# Side-chain swaps in a minibinder against a Stenotrophomonas pilus chaperone

An aspartate sits in a loop of the target, just ahead of a long strand that runs from tyrosine, leucine and valines to a pair of arginines. The target is a fimbria/pilus periplasmic chaperone from Stenotrophomonas, and the design is a 64-residue minibinder. Every structure and binding effect here is computed, not measured.

Target sequence: MNAMHRSILCTCLALTALSMATAVHAGVEIDGTRVIFNEGMPEATIRVKNPGSTPVLLQSWVDTLTESASPTTTKAPFVLLPPISRAEPGKSQVLRMKIASGNLPRDKESAFWLNVLEVPAIKADQSQGDGYLQVTVRNRLKIFYRPKGLDARGAGRAAANVQWRLLPQINGVALQAKNDSPYHVSMVKAWLVEGQKETEAQGMQMLVPYSTTSFTVPGVGRLPSNATLKVRYINDFGGVVNTTLPLSSP

Starting binder: GKLLIKVPLEPKILKIEDTELEVPFLVKIFLPNTPESAKRREELIEKFKKEAEEIIKQIAEALK

In silico complex, binder last:
């Protein structure tokens, strides 16, 4: 499924607390799966739509990649306005992201988590029974802060120019990804292709700038001499890219 | 309704390509924390645990 054409990659399913049997309603819809914040922008905007039939409360904040924080404890240098809002059925809320601190690296992207927490607006009289199940949904999307000199075209080239090679390993092979660029590459999956056999690499994750990362490809007995790589990654626009890449020779 | 007993359930994390969806559940019970109500409280907690599991299955199916 092409995430760009579904515009709701982070499908936020806010289930109404109604005692409907197994019915599930879609949650809020966030336009896009990432936010690109270019240096010099006064703000970035994120549109959040409530396609449901009941109002929801939205609470939004930014975390660093390494720390899960609350709206009041986050150390990330961004703020979202409004931090709390009510989205009526069928209506959209626009979140405005502003940078609060400018002390970020100037030679590479920095990455963060955008959090959008949706809570069903429950009227007091809905709690008249012996109890209920409160369901909240927290959506987490990447934010990439992009210093001047870096741009979307460069980000596209970085993804295509990751150097992939196989290294021997006791219980298989290691698939090494070398990202020599100042951009993040949003890797989702990779497969080692040997003829008609495809083996998925384990633990695939986003490649940070200027990094070398290895992923295990299990069950491959020796370093193959004629293999290719299939990769799936997400581009700046939230589009899924599936492509075949050559492996670099050792 | 006053909140008498809050029972958090283990949250579920669903990864959707390079995004994440975290679904925390909180069971709210409006019964006294007394021995007379204990069986009903346990029944409600179990009922809502099953409901949470079903919600996660429905969310996962909708994401296909």
């Amino acid at each position: 499924m092409n995430a760009m054409h579904r515009s709701i990659l982070c499908t936020c399913l806010a289930l109404t607390a109604l005692s409907m049997a197994t019915a599930v309603h879609a949650g809020v819809e966030i336009d896009g799966t990432r936010v690109i914040f270019n240096e010099g922008m006064p703000e970035a905007t994120i549109r959040v739509k409530n396609p449901g039939s009941t109002p929801v409360l939205l609470q939004s904040w930014v975390d660093t990649l390494t720390e899960s924080a609350s709206p009041t404890t986050t150390k990330a240098p961004f703020v979202l306005l409004p931090p709390i809002s009510r989205a009526e059925p069928g209506k959209s809320q626009v979140l405005r992201m502003k940078i609060a601190s400018g002390n970020l690296p100037r030679d590479k992207e920095s990455a963060f988590w955008l959090n959008v927490l949706e809570v069903p607006a429950i009227k007091a009289d809905q709690s008249q029974g012996d109890g209920y199940l409160q369901v909240t949904v927290r959506n987490r999307l990447k934010i990439f802060y992009r210093p001047k000199g870096l741009d979307a075209r460069g980000a596209g080239r970085a993804a295509a120019n990751v150097q992939w090679r196989l290294l021997p390993q006791i219980n298989g092979v290691a698939l090494q990804a070398k990202n020599d660029s100042p951009y993040h590459v949003s890797m989702v999956k990779a497969w080692l292709v040997e003829g008609q056999k495809e083996t998925e690499a384990q633990g695939m994750q986003m490649l940070v700038p200027y990094s070398t990362t290895s992923f295990t490809v299990p069950g491959v007995g020796r370093l193959p001499s004629n293999a290719t790589l299939k990769v799936r990654y997400i581009n700046d626009f939230g589009g899924v890219v599936n492509t075949t890449l050559p492996l670099s020779s050792p | 309704g006053k909140l008498l007993i809050k029972v958090p359930l283990e949250p579920k994390i669903l990864k959707i390509e390079d995004t994440e969806l975290e679904v925390p559940f909180l069971v709210k019970i409006f019964l006294p924390n007394t021995p007379e109500s204990a069986k009903r409280r346990e029944e409600l907690i179990e009922k809502f645990k099953k409901e949470a599991e079903e919600i996660i299955k429905q969310i996962a199916e909708a994401l296909k």

The aspartate is target D130. Binder strand 3 pairs backbone to backbone with the stretch from there to target R140. At one end, binder R40 on the helix forms a salt bridge with D130. In the middle, binder F25 covers target L133 and V135. At the other end, binder D18, E20 and E22 pair with target R34, R140 and R138.

Each round makes swaps in the baseline, the best design so far. Swapped residues are always the binder's.

## Round 1: L21->E and Q58->E

Given L21->E and Q58->E, the binder will likely bind the target worse. L21, on strand 3, rests against target V137 and N139. The variant sits in a different pose, with E21 only grazing target T33 and I234, and helix residue E58 newly brushing target V24. A charge replacing leucine beside a valine is a plausible cause, though the swaps are not separated. The baseline stays.

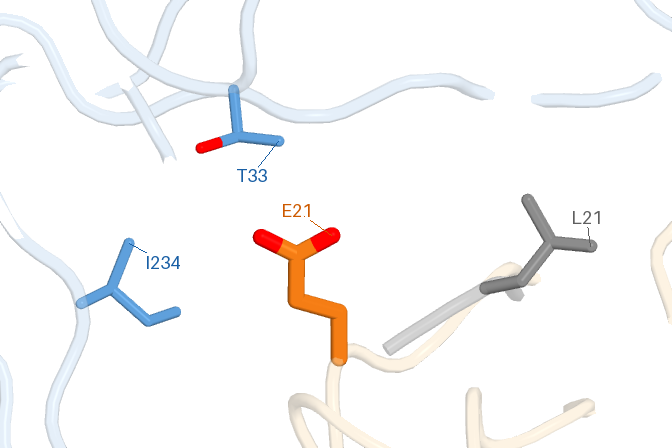
L21->E near target T33 and I234, with the old binder laid onto the new pose, the old side chain gray, the new one orange and target residues blue. Dashes in these pictures mark polar contacts in a single prediction; some don't hold up in repeat predictions, and the text doesn't count them.

## Round 2: F25->L and F30->P

Per the model, binding after F25->L and F30->P moves neither up nor down. On strand 3, L25 still covers target L133 and V135. P30 touches target D130 but loses the backbone hydrogen bond to it, along with packing on G131 and Y132. Nearby contacts rearrange, and a new salt bridge from binder K47 to D130 may compensate. Neither swap is kept.

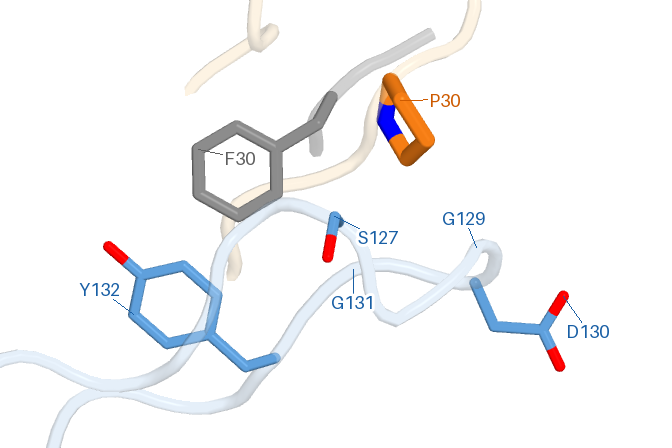
F30->P beside target D130, G131 and Y132.

## Round 3: E17->K and E22->D

Set against the baseline, the E17->K and E22->D variant has far worse predicted binding. Loop residue 17 leaves target I234 and the pose shifts. On strand 3, E22 holds target R138 through backbone pairing, packing and a salt bridge, whereas the shorter D22 merely skims R140. Lysine may suit this arginine-rich region poorly, and aspartate may lack reach. Both are dropped.

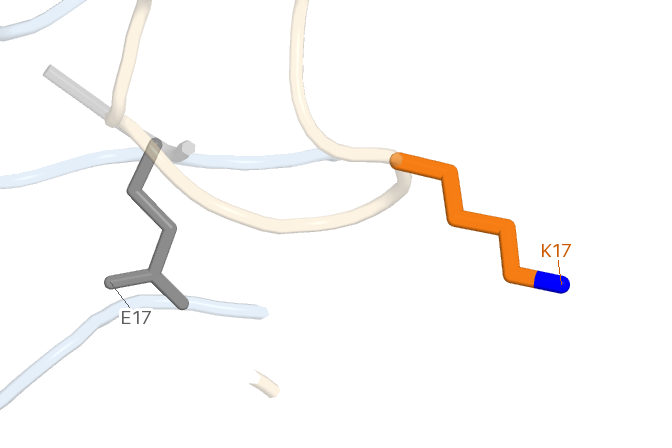
E17->K, with the old binder laid onto the new pose and no target residue close enough to draw.

## Round 4: L21->E and I29->Y

With L21->E and I29->Y, the binder is expected to bind far worse. In the baseline, L21 lies against target V137 and N139, while I29, further along strand 3, only brushes target D130 and G131. The variant cannot be placed reliably, so its contacts are unknown. L21->E now appears in two losing pairs, which makes it the likelier cause. The baseline stays.

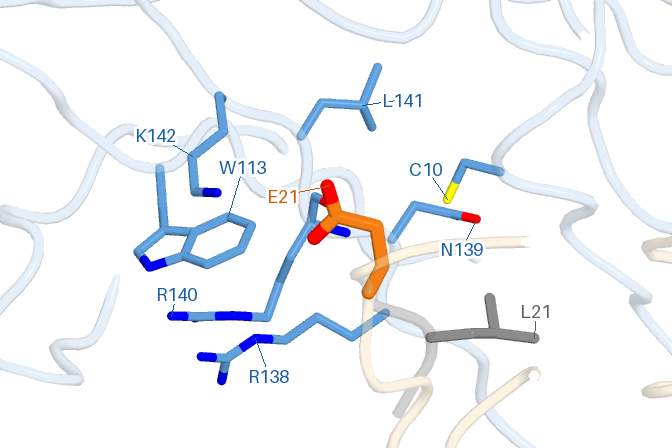
L21->E, with the variant laid onto the earlier pose near target W113, R138, N139 and R140.

## Round 5: E17->D and P24->H

Modelled binding after E17->D and P24->H moves sharply upward. Loop residue 17 stays against target I234. On strand 3, H24 keeps the backbone hydrogen bond to target T136 but loses proline's packing there, and binder L21 slips off target V137.

These contacts do not explain the gain. One possibility is that proline, with its constrained backbone and missing amide hydrogen, fits a paired strand poorly, though this round alone cannot assign credit. Both swaps enter the baseline.

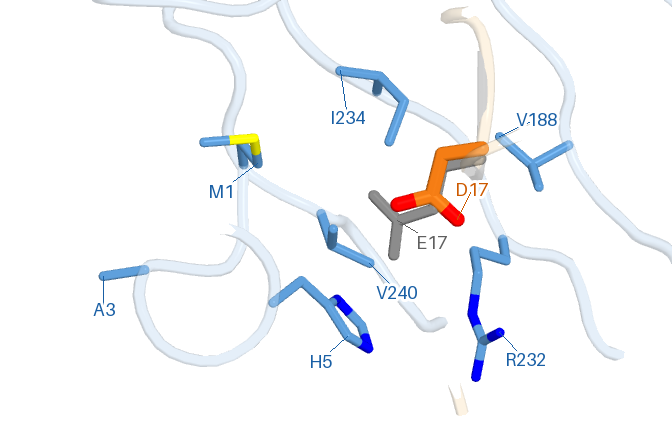
E17->D among target V188, R232, I234 and V240.

## Round 6: E22->L and F30->H

The E22->L and F30->H variant is judged equivalent to the baseline in predicted binding. L22 gives up the salt bridge to target R138 but lies along R138 and R140, whose side chains offer hydrocarbon as well as charge. H30 loses packing on target Q126 and D130 through Y132. Both positions keep their backbone hydrogen bonds, which may account for the tolerance. Neither swap is kept.

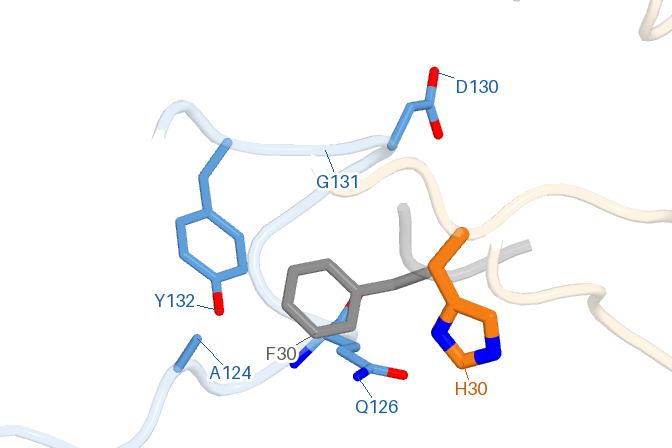
F30->H near target Q126, D130, G131 and Y132.

## Round 7: E20->Q and I29->L

If the binder receives E20->Q and I29->L, it will likely bind no differently. At position 20 on strand 3, glutamine retains the packing on target W113 and the backbone bond to R140, losing only the salt bridge. That charge appears dispensable. L29, like isoleucine, hardly reaches target D130 and G131. The baseline stays.

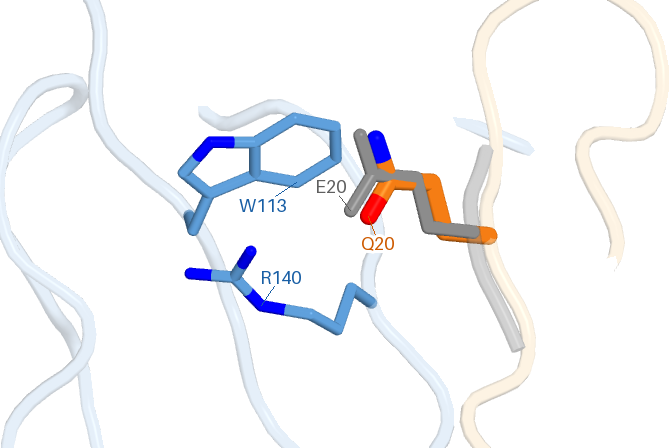
E20->Q beside target W113 and R140.

## Round 8: D17->E and I29->T

Computed binding holds level after D17->E and I29->T. Either acid at 17 rests on target I234, and T29 remains at the fringe of target D130 and G131. Restoring glutamate has no apparent cost, which points toward P24->H as the source of the round 5 gain, unless T29 masks a loss. Neither swap carries forward.

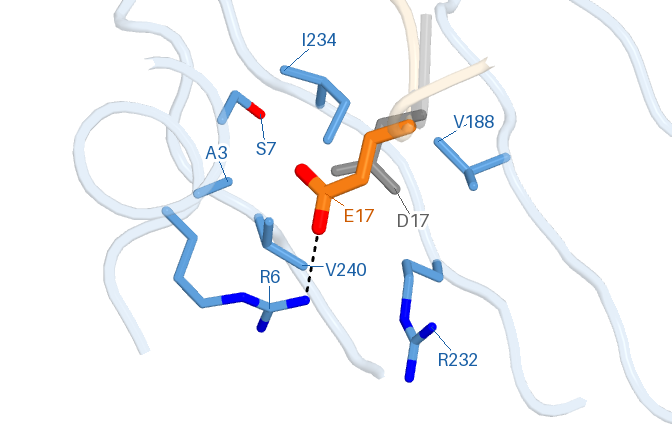
D17->E near target V188, R232, I234 and V240.

## Round 9: E20->Q and E51->I

Compared with the baseline, the E20->Q and E51->I variant is predicted to bind about equally. Q20 again loses the salt bridge to target R140. On the helix, E51 only grazes target L133, while I51 settles against L133 and T22. Binder F30 meanwhile loses target G131. The added nonpolar contact brings no net benefit, and the baseline stays.

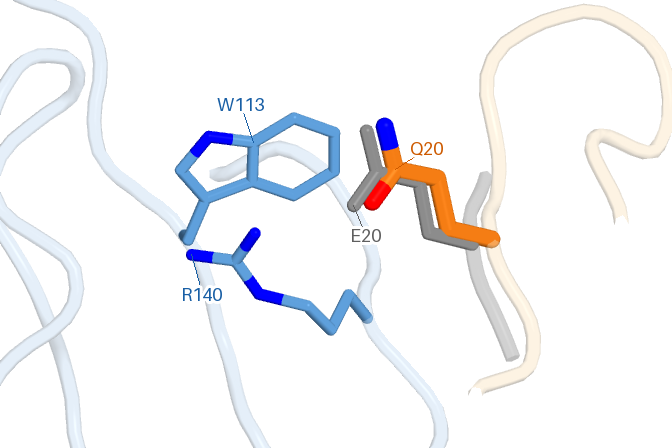
E20->Q with target W113 and R140.

## Round 10: E20->Q and I29->M

Given E20->Q and I29->M, the binder is expected to bind much as before. Q20 keeps its hold on target W113 and the R140 backbone. Methionine gets no more purchase on target D130 and G131 than isoleucine does, and binder F30 stops packing against D130. With leucine, threonine and methionine all tolerated, position 29 looks peripheral. Both swaps are dropped.

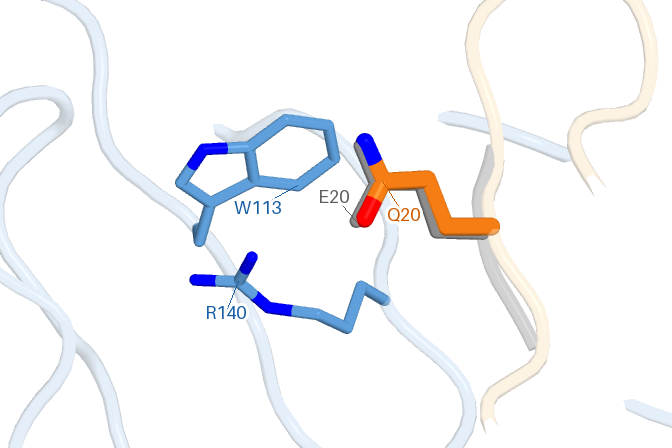
Target W113 and R140 around the E20->Q swap.

## Round 11: F25->D and R40->W

Per the model, binding after F25->D and R40->W moves steeply downward. D25 still touches target L133 but loses V135. On the helix, W40 trades the salt bridge with target D130 for contact with target L9. The pose shifts, and binder F48 leaves L133 as binder A52 meets it.

Leucine is tolerated at 25 in round 2, so a carboxylate on this hydrophobic patch is a reasonable suspect. The lost salt bridge may also contribute. The baseline stays.

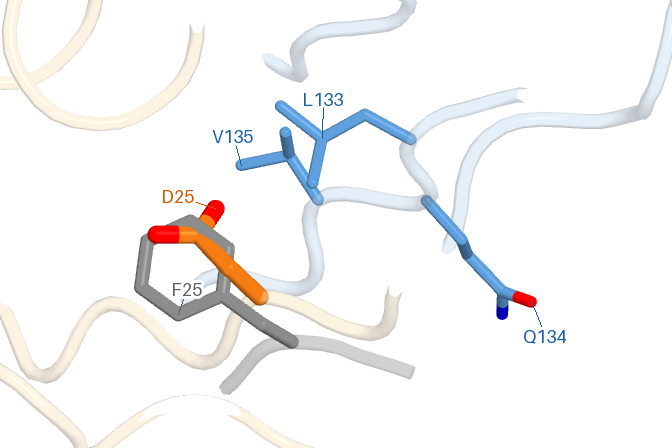
F25->D against target L133, Q134 and V135.

## Round 12: D17->E and H24->F

The D17->E and H24->F variant matches the baseline in predicted binding. E17 stays on target I234, while F24 keeps the backbone bond to target T136 and adds packing there.

Neither swap is kept, but the comparison is useful. This variant differs from the starting binder only by phenylalanine for proline at 24, yet it performs like the round 5 design. Removing proline therefore seems to matter more than installing histidine.

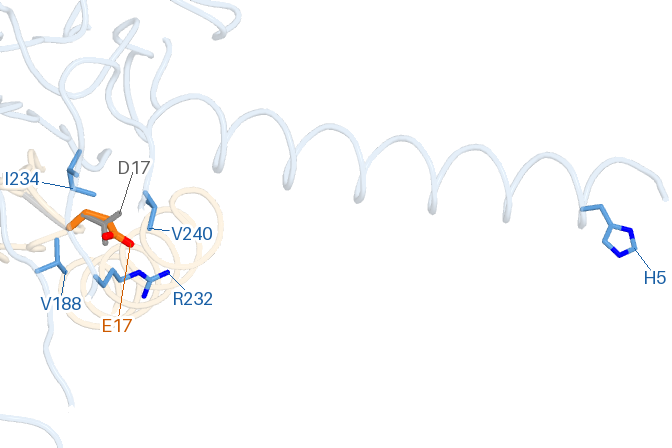
D17->E beside target V188, R232, I234 and V240.

## Round 13: L14->F and E51->Q

With L14->F and E51->Q, the binder is predicted to bind better. Position 14, on strand 2, makes no lasting target contact with either side chain. Q51 packs against target L133, which glutamate only grazes. Binder K2 gains a salt bridge with target D130, and binder L21 moves from target N139 to V137.

A neutral amide may sit more comfortably beside leucine than an acid does. However, I51 also reaches L133 in round 9 without a net gain, so an indirect effect of F14 on the fold remains possible. Both swaps enter the baseline.

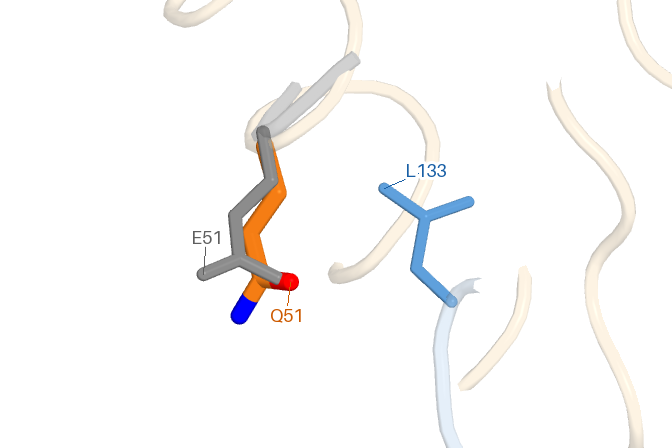
E51->Q next to target L133.

## Round 14: D18->I and F30->A

Modelled binding after D18->I and F30->A moves downward. In the loop, I18 keeps target I234 and adds S186, but forfeits the salt bridge with R34. A30 retains its backbone bond to target D130 while losing packing on D130 through Y132, and binder K2 loses its salt bridge. Earlier variants shed packing at 30 without a net cost, so suspicion leans toward D18->I, though it is not isolated. The baseline stays.

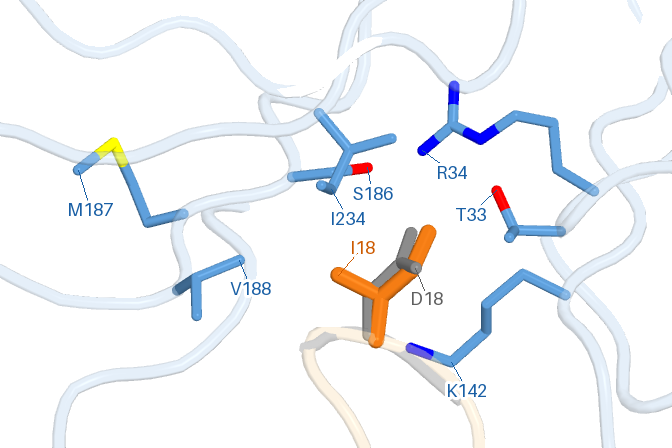
D18->I among target T33, R34, S186 and I234.

## Round 15: Q51->V and I55->K

Weighed against the baseline, the Q51->V and I55->K variant has equivalent computed binding. V51 keeps the helix against target L133, so that contact does not need an amide. A turn further on, I55 lightly touches target L133 and V135, whereas K55 makes no persistent contact. This marginal touch seems expendable. Neither swap is kept.

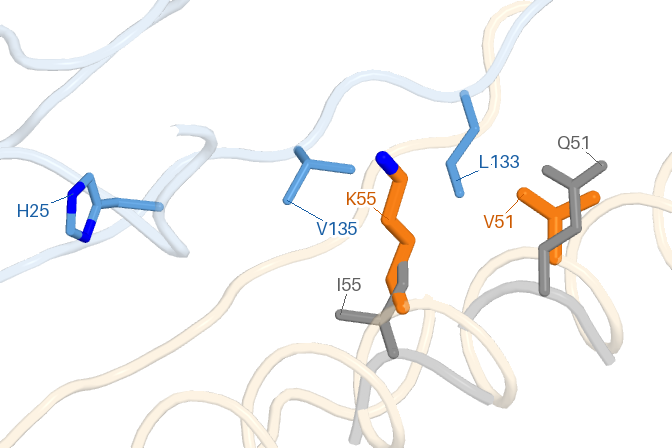
I55->K and Q51->V near target H25, L133 and V135.

## Round 16: L21->W and I55->S

If the binder takes L21->W and I55->S, it is expected to bind worse. W21 still meets target V137, now joined by binder V23. S55 loses the light contact with target L133 and V135, and binder K2 lets go of target D130. The contacts give no clear cause. Tryptophan may be too bulky, or serine may weaken the helix. Both are dropped.

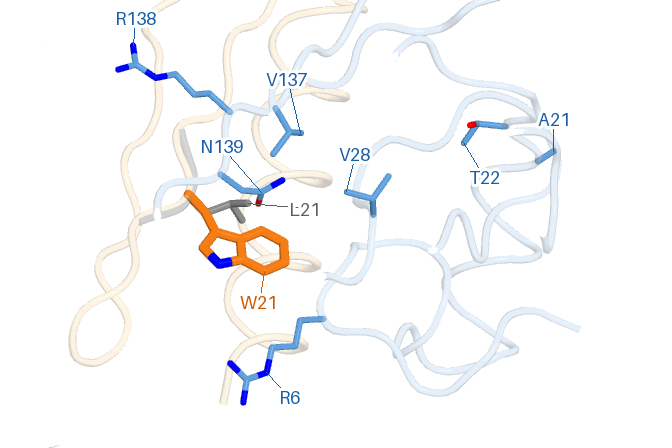
L21->W near target V137, R138 and N139.

## Round 17: D17->E and K28->Y

Per the model, D17->E and K28->Y move binding neither up nor down. In this baseline, D17 touches target V188 and I234 and forms a salt bridge with R232, whereas E17 rests on I234 and V240. On strand 3, Y28 keeps the backbone bond and packing with target Y132 and replaces a hydrogen bond to Q134 with packing. Binder K2 loses target D130, and binder F30 loses Y132. Preserved strand pairing may cushion these changes. The baseline stays.

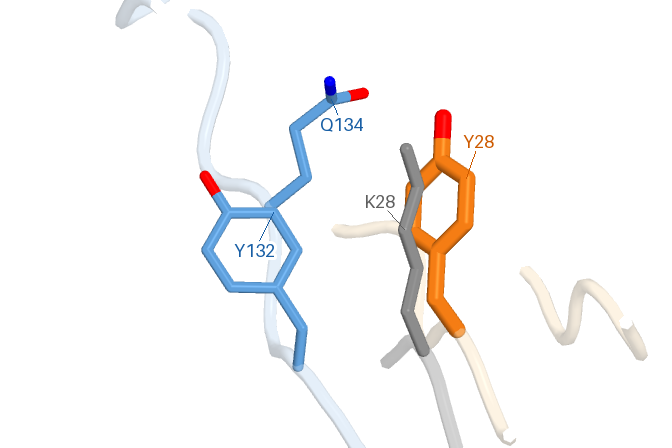
K28->Y beside target Y132 and Q134.

## The resulting design

The best design comes from round 13 and carries L14->F, E17->D, P24->H and E51->Q. Its predicted binding is far better than the starting binder's, and its interface is modelled with confidence.

Final binder: GKLLIKVPLEPKIFKIDDTELEVHFLVKIFLPNTPESAKRREELIEKFKKQAEEIIKQIAEALK

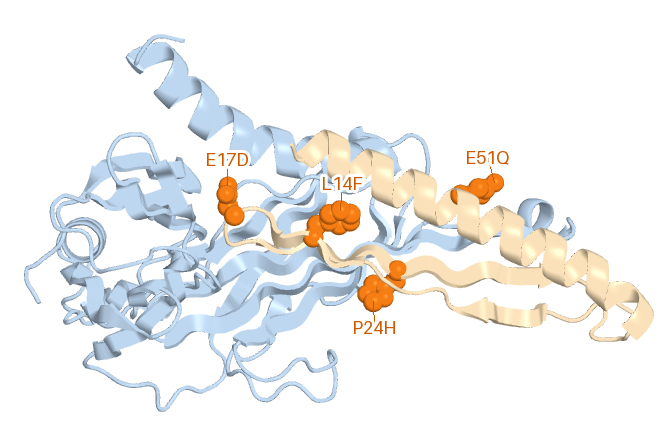
The whole final complex, with the target pale blue, the binder pale orange and side chains that differ from the start as orange spheres.

## What this target wants

The predictions favor a regular binder strand whose positions 20, 22, 24, 26, 28 and 30 pair with the target backbone from R140 to D130. Side chains along this register are fairly permissive. The clearest lesson is to avoid proline at 24, where histidine and phenylalanine both serve.

Between these positions, the favored side chains are hydrophobic: leucine at 21 against target V137, and phenylalanine or leucine at 25 over target L133 and V135. From the helix, binder F48 and an uncharged glutamine or valine at 51 also cover L133. The best design has F14 as well, though its role is unresolved.

At the ends, the predictions favor complementary charge: either acid at binder 17 near target R232 and I234, aspartate at 18 for target R34, and arginine at 40 for target D130. The salt bridges from binder 20 and 22 each appear optional.

Choices to avoid, all inferred from paired swaps, are acids at 21 or 25, tryptophan at 21 with serine at 55, lysine at 17 with aspartate at 22, and nonpolar replacements for binder D18 or R40.